Biochemist: The target is a protein-tyrosine phosphatase from Microbacteriaceae, and the binder is a 74-residue helical miniprotein.

Target sequence: MTAPTTAALPAARLHNLRPVGGMETAHGARVRDDLVWRSAAPFATREASSAAVAALGVRTIVDLRDAGERERTPRAWAHQDLIVEAIPVFGDRLHTLQFDALEELYGIMIGGHGGALARAFQTIAHNAADGVLFHCTAGKDRTGVLGALVLEVLEVERELILADFALSQQRLGADYLSDLFGDTDAESLPGIAAHRATASPPELLAGALTAIDSEFGGPRSFLLAHGATTSDFEQLRATMLVAEG

Starting binder: GYTFKEVDNMYKRVVSIYENGSGLAWKEELRLLLKAFKVLKEKIDDPNTSKKDKKIYQEQYNELIKIAFRKVLL

Modelled complex:
């Protein structure tokens, strides 16, 4: 199954949903597009949302949101048929962060939260064979950085990783904002704020990956420095890579 | 219309909601934020608002943009 449309799974209202995969690697393998998924947090009932992702073959959810984000909204999962692993990338400190631009937030994420990113990476690697979906609120920033780390370990060319990251901009269009605001007066939101909610410029991720290269020697070294192992990398690769003939 | 003090109180309440928490339902917090944006924009655009007050309203509006970005839209 390839990535669904932005309106896919209307009962689940699961925006920004797509596989992490489907592209070729630098060494001629292909990344499977049916095991590891990413999305925004769901807008439907727990039961409908969980049923929709189970139909994709997902058994494990990695929820990257802070506890406060999970508690403030009805955007949640039912645990009966899913394993839900809460791994807050910002360690439940998002509400205290001071930043004016997304570049600063990405710097905070890389500089101070590599442990959470590595733990989420490991959870993906250990559960990919049984189907994994990971997400934050919009499925753009925390999800995008983690998705990039997964694809880097799978040796997808960086230009393709950046292009994949950028897809969030169109997948978080007017339908996402409409669901987010519902029956509130969404037209009162300043246009610059609405734009930032959906903007996913590849330069934003490129800056974060460049910082990882400079400070850690690359994404694999970054993950190793924060608790992942080479065994995790081999498990992910064995699960996700299809050899080309 | 709203007086300066009423607008200022509305702004401060929204700031406190997102900095300190509120106990309100998420949708109600969002309504208060959007109302503050609407009222501030109306006062900034009102030709009868003094130059001094417009400057303050613009500063509050810009701060709420930062709060919305950090607290609601990520």
């Amino acid at each position: 199954m390839t990535a669904p449309t932005t309106a896919a799974l209307p009962a689940a209202r699961l925006h920004n949903l797509r596989p992490v995969g489907g592209m070729e690697t630098a060494h001629g393998a292909r990344v499977r597009d049916d095991l590891v998924w990413r999305s925004a947090a769901p807008f439907a009932t727990r039961e409908a949302s969980s049923a929709a992702v189970a139909a994709l073959g997902v058994r494990t959810i990695v929820d990257l949101r802070d506890a406060g984000e999970r508690e403030r909204t009805p955007r949640a999962w039912a645990h009966q048929d899913l394993i839900v692993e809460a791994i807050p990338v910002f360690g439940d400190r998002l509400h205290t962060l001071q930043f004016d631009a997304l570049e600063e937030l990405y710097g905070i994420m890389i500089g101070g939260h590599g442990g959470a990113l590595a733990r989420a990476f490991q959870t993906i690697a250990h559960n990919a064979a049984d189907g994994v979906l990971f997400h934050c609120t919009a499925g753009k920033d925390r999800t995008g950085v983690l998705g990039a780390l997964v694809l880097e370990v799978l040796e997808v060319e960086r230009e393709l990783i950046l292009a994949d990251f950028a897809l969030s901009q169109q997948r978080l269009g007017a339908d996402y904002l409409s669901d987010l605001f519902g029956d509130t007066d969404a037209e009162s939101l300043p246009g610059i704020a609405a734009h930032r909610a959906t903007a996913s410029p590849p330069e934003l991720l490129a800056g974060a990956l460049t910082a990882i290269d400079s400070e850690f020697g690359g994404p694999r070294s970054f993950l190793l420095a924060h608790g992942a192992t080479t065994s995790d990398f081999e498990q992910l690769r064995a699960t996700m890579l299809v050899a080309e003939g | 219309g709203y007086t300066f003090k009423e607008v200022d109180n509305m702004y401060k309440r929204v700031v406190s909601i997102y900095e300190n928490g509120s106990g309100l339902a998420w949708k109600e917090e969002l309504r208060l934020l959007l109302k503050a944006f609407k009222v501030l924009k109306e006062k900034i655009d009102d030709p009868n608002t003094s130059k001094k007050d417009k400057k303050i309203y613009q500063e509050q509006y810009n701060e709420l943009i930062k709060i919305a970005f950090r607290k609601v839209l990520l």

Where do they meet?

Structural biologist: The site includes the target's R72 to R75, L94 to F99, and a largely hydrophobic stretch from L180 to A197. All structures and binding changes here come from computed predictions of each variant's interface, not from measurements.

Biochemist: Binder L73 rests against the target's L189, A193 and A197. Will L73M let the binder engage the target more strongly?

Structural biologist: No, less strongly, the prediction says. Methionine finds no lasting contact, so branched leucine probably fits better. The starting design remains the template, meaning the best design so far.

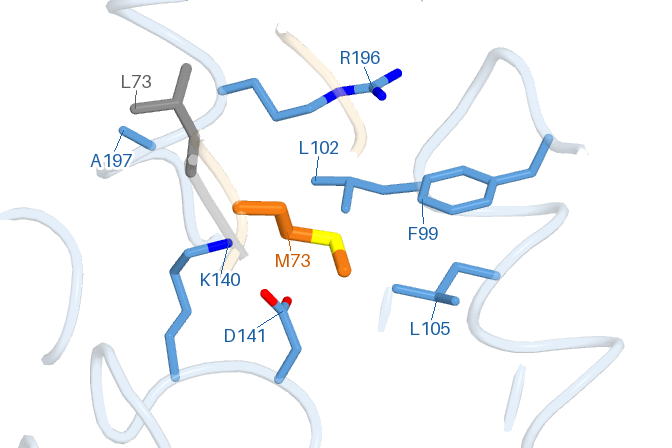
L73M near target R196 and A197, with the old side chain gray, the new one orange and target residues blue. The close-ups each come from a single predicted structure, whose polar contacts are dashed; only those that persist from model to model count as bonds in the text.

Biochemist: Binder Y18, in helix 1, has no steady target contact. Is Y18F better, worse or the same as the template?

Structural biologist: Better in the model, so it is kept. Phenylalanine makes no steady contact either. Elsewhere, binder V72 gains target F181, while contacts with target T73 and S188 lapse. None of this clearly explains the gain.

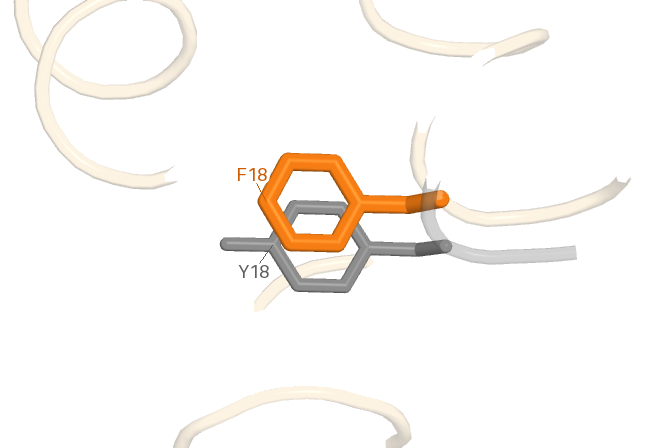
Y18F, with no target residue close enough to draw.

Biochemist: In helix 3, binder Y61 lies against target P190, while binder R70 touches target F99, hydrogen-bonds to its backbone and pairs with D100. Briefly, Y61M/R70D and binding?

Structural biologist: The pair is predicted to impair it. Methionine only grazes P190, and aspartate still touches F99 but loses both polar links. Either mutation could be responsible.

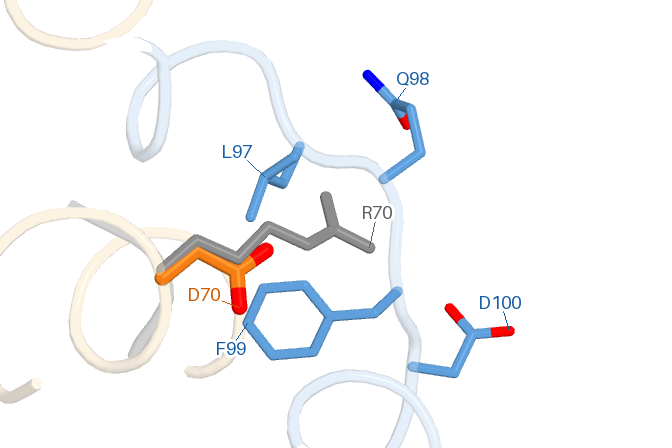
R70D beside target F99 and D100.

Biochemist: Any binding benefit from Y61E/R70W, replacing those same residues?

Structural biologist: None, it's a predicted liability. Glutamate hardly reaches target P190, and tryptophan meets target F99 without arginine's hydrogen bond or salt bridge. The same losses may be at work.

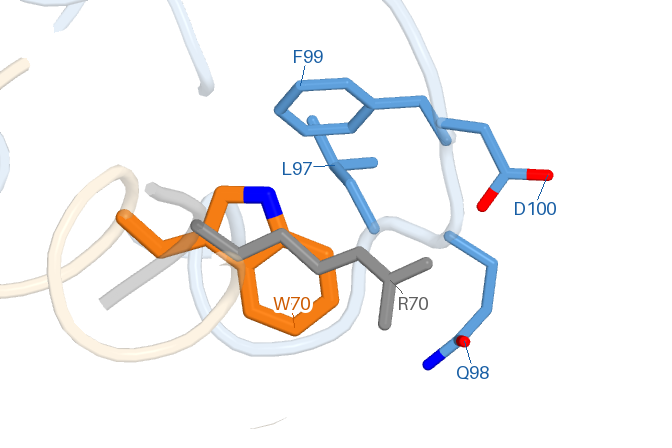
R70W beside target F99 and D100.

Biochemist: Also in helix 3, binder F69 contacts target F99, L102 and R196, and binder K71 makes backbone-mediated hydrogen bonds with target R72 and H95. Is F69L/K71H a stronger or weaker binder than the template?

Structural biologist: Stronger, as modelled, and both mutations carry forward. Leucine retains F99 and R196, and histidine leans on H95. Binder K66 now pairs with target D100, while binder R70 moves its hydrogen bond to H95's backbone. The helix may settle more comfortably, but neither mutation can be credited alone.

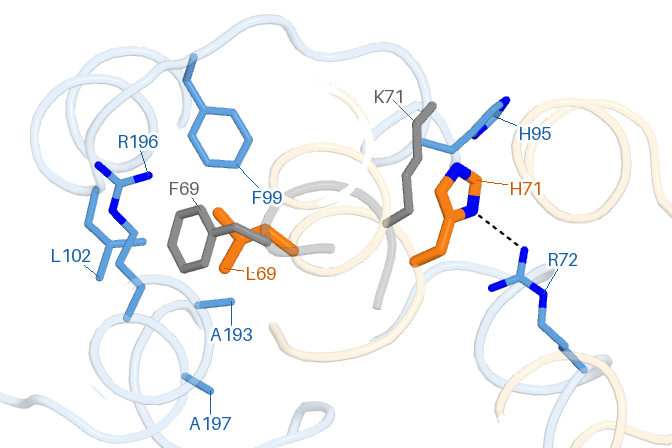
F69L/K71H among target R72, H95, F99 and R196.

Biochemist: Would K66Q/R70N, replacing those partners of target D100 and H95, bind better or worse than the template?

Structural biologist: Better, by prediction, and it becomes the template. Glutamine lies against target Q98 and F99 and hydrogen-bonds to F99's backbone. Asparagine bonds to the backbone of target L94 and L97. Neutral amides seem well suited to this exposed main chain.

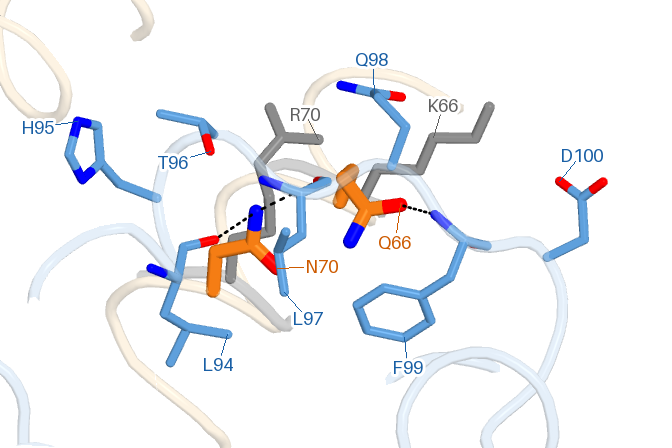
K66Q/R70N along target L94 to D100.

Biochemist: Binder L30, in helix 2, sits against target F181. Will L30E let the binder engage more strongly?

Structural biologist: No, far less strongly in the model. Glutamate still reaches F181, but binder K27 loses its salt bridge to target D183. Burying a charge against an aromatic ring is probably costly.

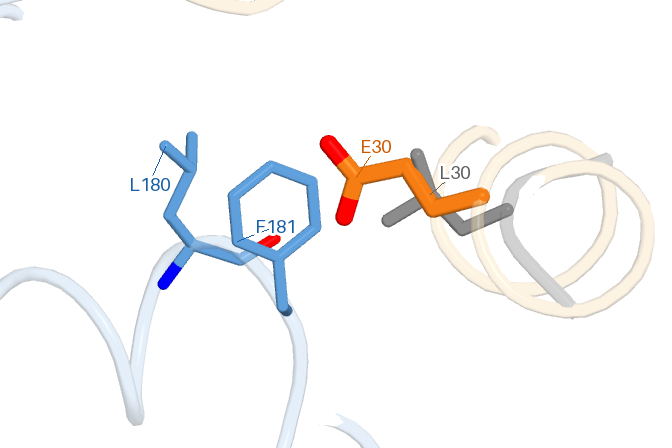
L30E next to target L180 and F181.

Biochemist: Binder E29, in helix 2, pairs with target R72, and binder N70 holds the backbone of target L94 and L97. Is E29K/N70Q better, worse or the same?

Structural biologist: Worse, as computed. Lysine only brushes R72, and glutamine bonds to target H95 and L97, while binder Q66 loses its bond to target F99. Charge repulsion, the longer amide or both could be the cause.

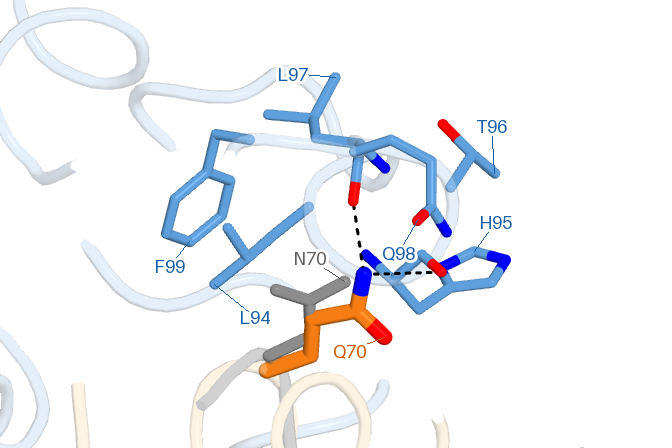
N70Q near target L94, H95 and L97.

Biochemist: Back to binder Y61, against target P190. Briefly, Y61L and binding?

Structural biologist: It impairs predicted binding. Leucine scarcely meets P190, like methionine and glutamate before it. An aromatic ring likely offers proline a broader face.

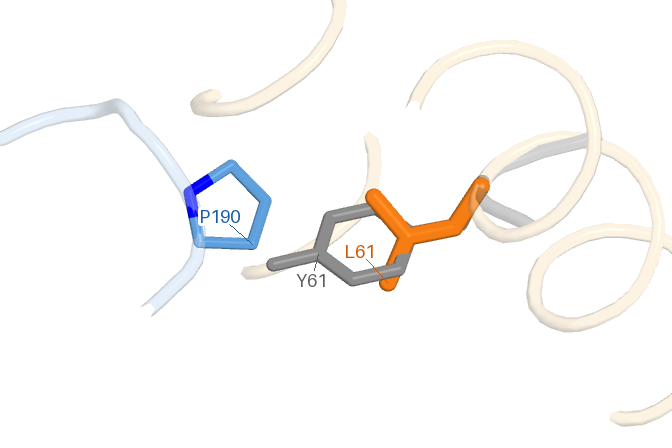
Y61L beside target P190.

Biochemist: Binder E29 pairs with target R72, and binder Q66 holds target Q98 and F99. Any benefit from E29K/Q66K?

Structural biologist: None, the model makes it a liability. Binder K29 has no stable contact, and K66 trades glutamine's contacts for a salt bridge to target D100. That bridge apparently cannot cover the losses.

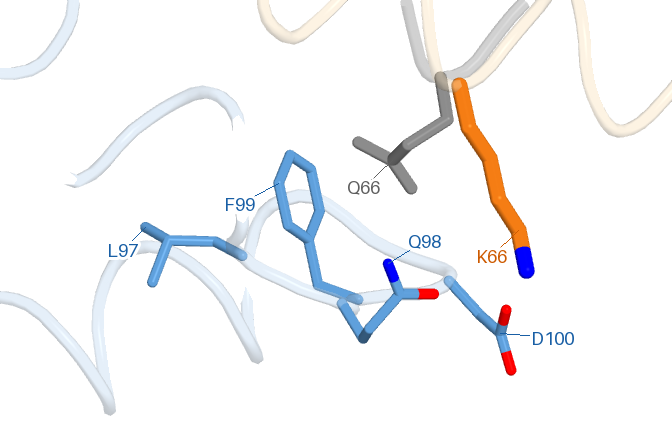
Q66K near target Q98, F99 and D100.

Biochemist: Is Q66K alone, replacing that same glutamine, stronger or weaker than the template?

Structural biologist: Far weaker, by prediction. Lysine again pairs with target D100, which suggests that glutamine's packing and backbone bond are worth more here. The contacts don't explain why the drop is milder alongside E29K.

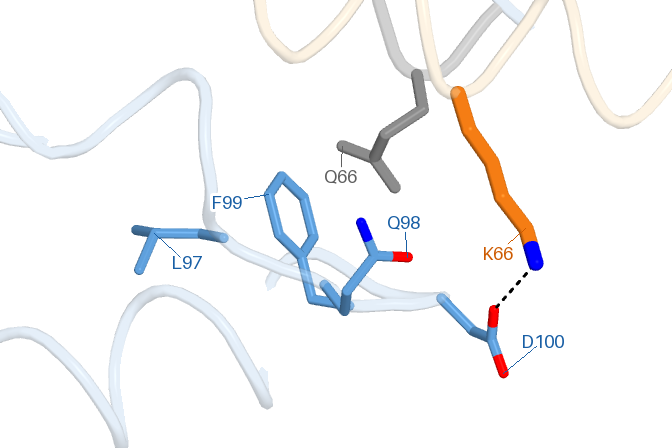
Q66K along target L97 to D100.

Biochemist: Binder L69 touches target F99 and R196, and binder N70 bonds to target L94 and L97. Would L69Y/N70V bind better or worse?

Structural biologist: Worse than the template, as modelled. Tyrosine adds contact with target A193 and a hydrogen bond to R196, but valine's side chain cannot hydrogen-bond. Losing asparagine's bonds may outweigh the additions, though the mutations aren't separated.

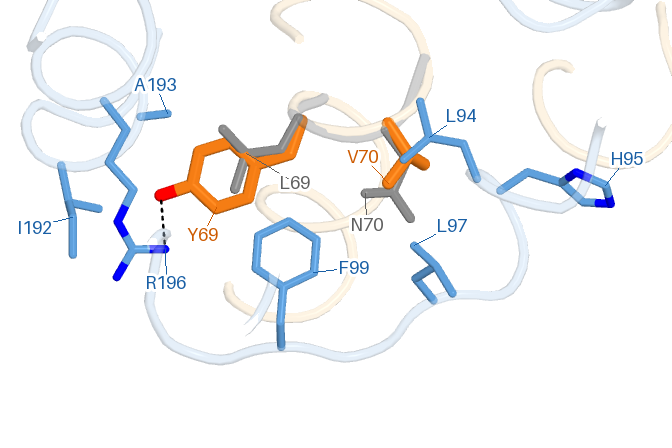
L69Y/N70V among target L94, H95, F99 and R196.

Biochemist: Binder W26, in helix 2, covers target R72, T73 and P74. The binder's terminal L74 touches target F99 and L102, and its backbone bonds to target R142. Will W26N/L74Q engage more strongly?

Structural biologist: No, far less strongly in the prediction, and the binder shifts position. Asparagine just grazes R72. Glutamine moves to target L94, with backbone bonds to target T137 and R142. Lost hydrophobic packing at either position could account for it.

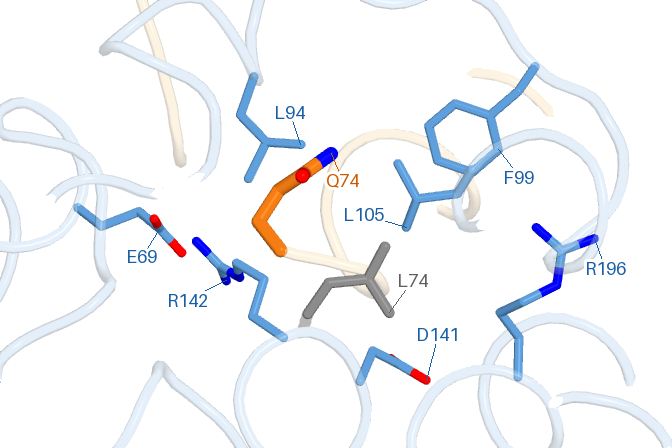
L74Q near target L94, F99 and R142.

Biochemist: Taking that leucine on target F99 and L102 by itself, is L74Y better, worse or the same?

Structural biologist: Far worse, as computed. Tyrosine keeps leucine's contacts and adds target L105, while binder L69 loses target F99. The ring may be too bulky, but the contacts hardly explain so large a drop.

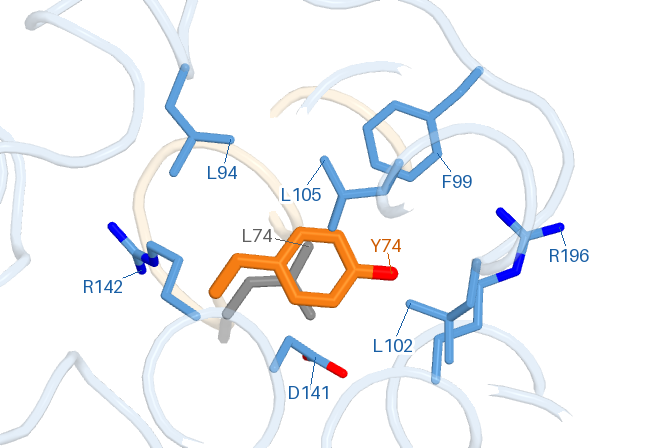
L74Y among target F99, L102, L105 and R142.

Biochemist: In the template, binder F18 now bonds through its backbone to target R72, and binder W26 covers target R72 to P74. Briefly, F18E/W26T and binding?

Structural biologist: The pair is expected to impair it greatly. Glutamate merely skims target H95, threonine hardly reaches R72, and the salt bridge to target D183 disappears. Removing both aromatics probably loosens this side of the interface.

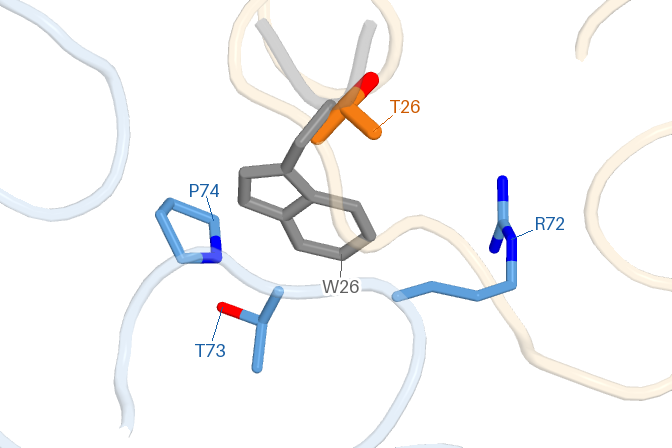
W26T beside target R72, T73 and P74.

Biochemist: Binder Q66 holds target Q98 and F99, and binder V72, in helix 3, sits on target L180 and F181. Any benefit from Q66K/V72Y?

Structural biologist: None, it's a predicted liability. Lysine has only glancing contact with Q98, as does tyrosine with target T137 and L180. Tyrosine may fit poorly, but Q66K is unfavorable alone, so V72Y's share is unclear.

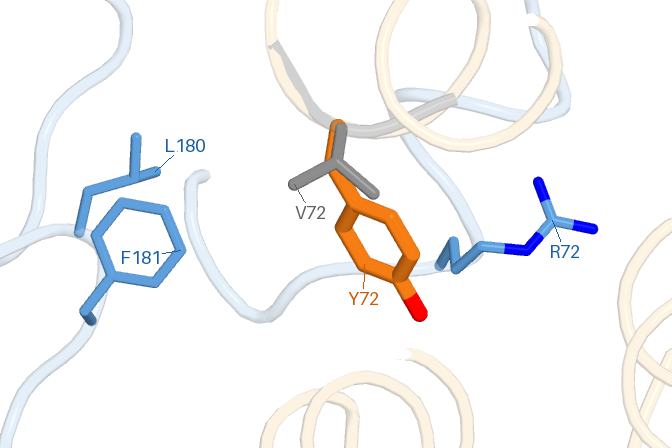
V72Y near target R72, L180 and F181.

Biochemist: Which design comes out best overall?

Structural biologist: Y18F/K66Q/F69L/R70N/K71H, which is predicted to bind far better than the start, with a confidently modelled interface.

Its sequence: GYTFKEVDNMYKRVVSIFENGSGLAWKEELRLLLKAFKVLKEKIDDPNTSKKDKKIYQEQYNELIQIALNHVLL

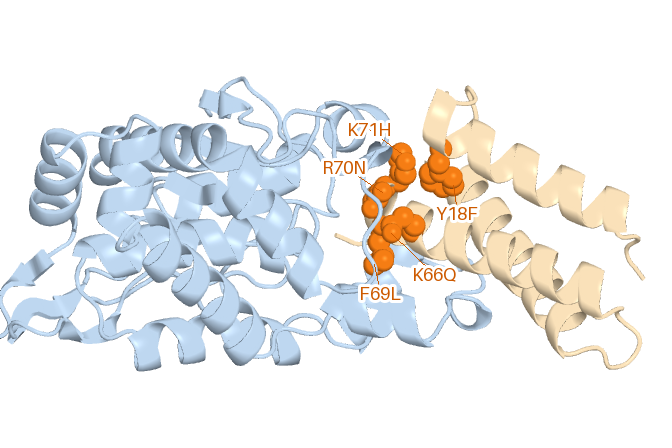
The final complex, with the target pale blue, the binder pale orange and the side chains that differ from the start as orange spheres.

Biochemist: So what does this target want from a binder?

Structural biologist: The predictions favor a closely fitted hydrophobic face. Binder L30, L34, V72 and L73 gather around target F181, binder Y61 offers a ring to target P190, and binder L74 meets target F99 and L102. Binder W26 and the acidic E29 attend to target R72, and phenylalanine is preferred to tyrosine at binder position 18.

Along the target's L94 to F99 backbone, they favor the binder's neutral amides Q66 and N70, with L69 and H71, supported only as a pair, packing nearby. On the binder, they argue against glutamate at 30, lysine at 66, methionine at 73 and tyrosine at 74, and against variants that give up the aromatic ring at 26 or 61.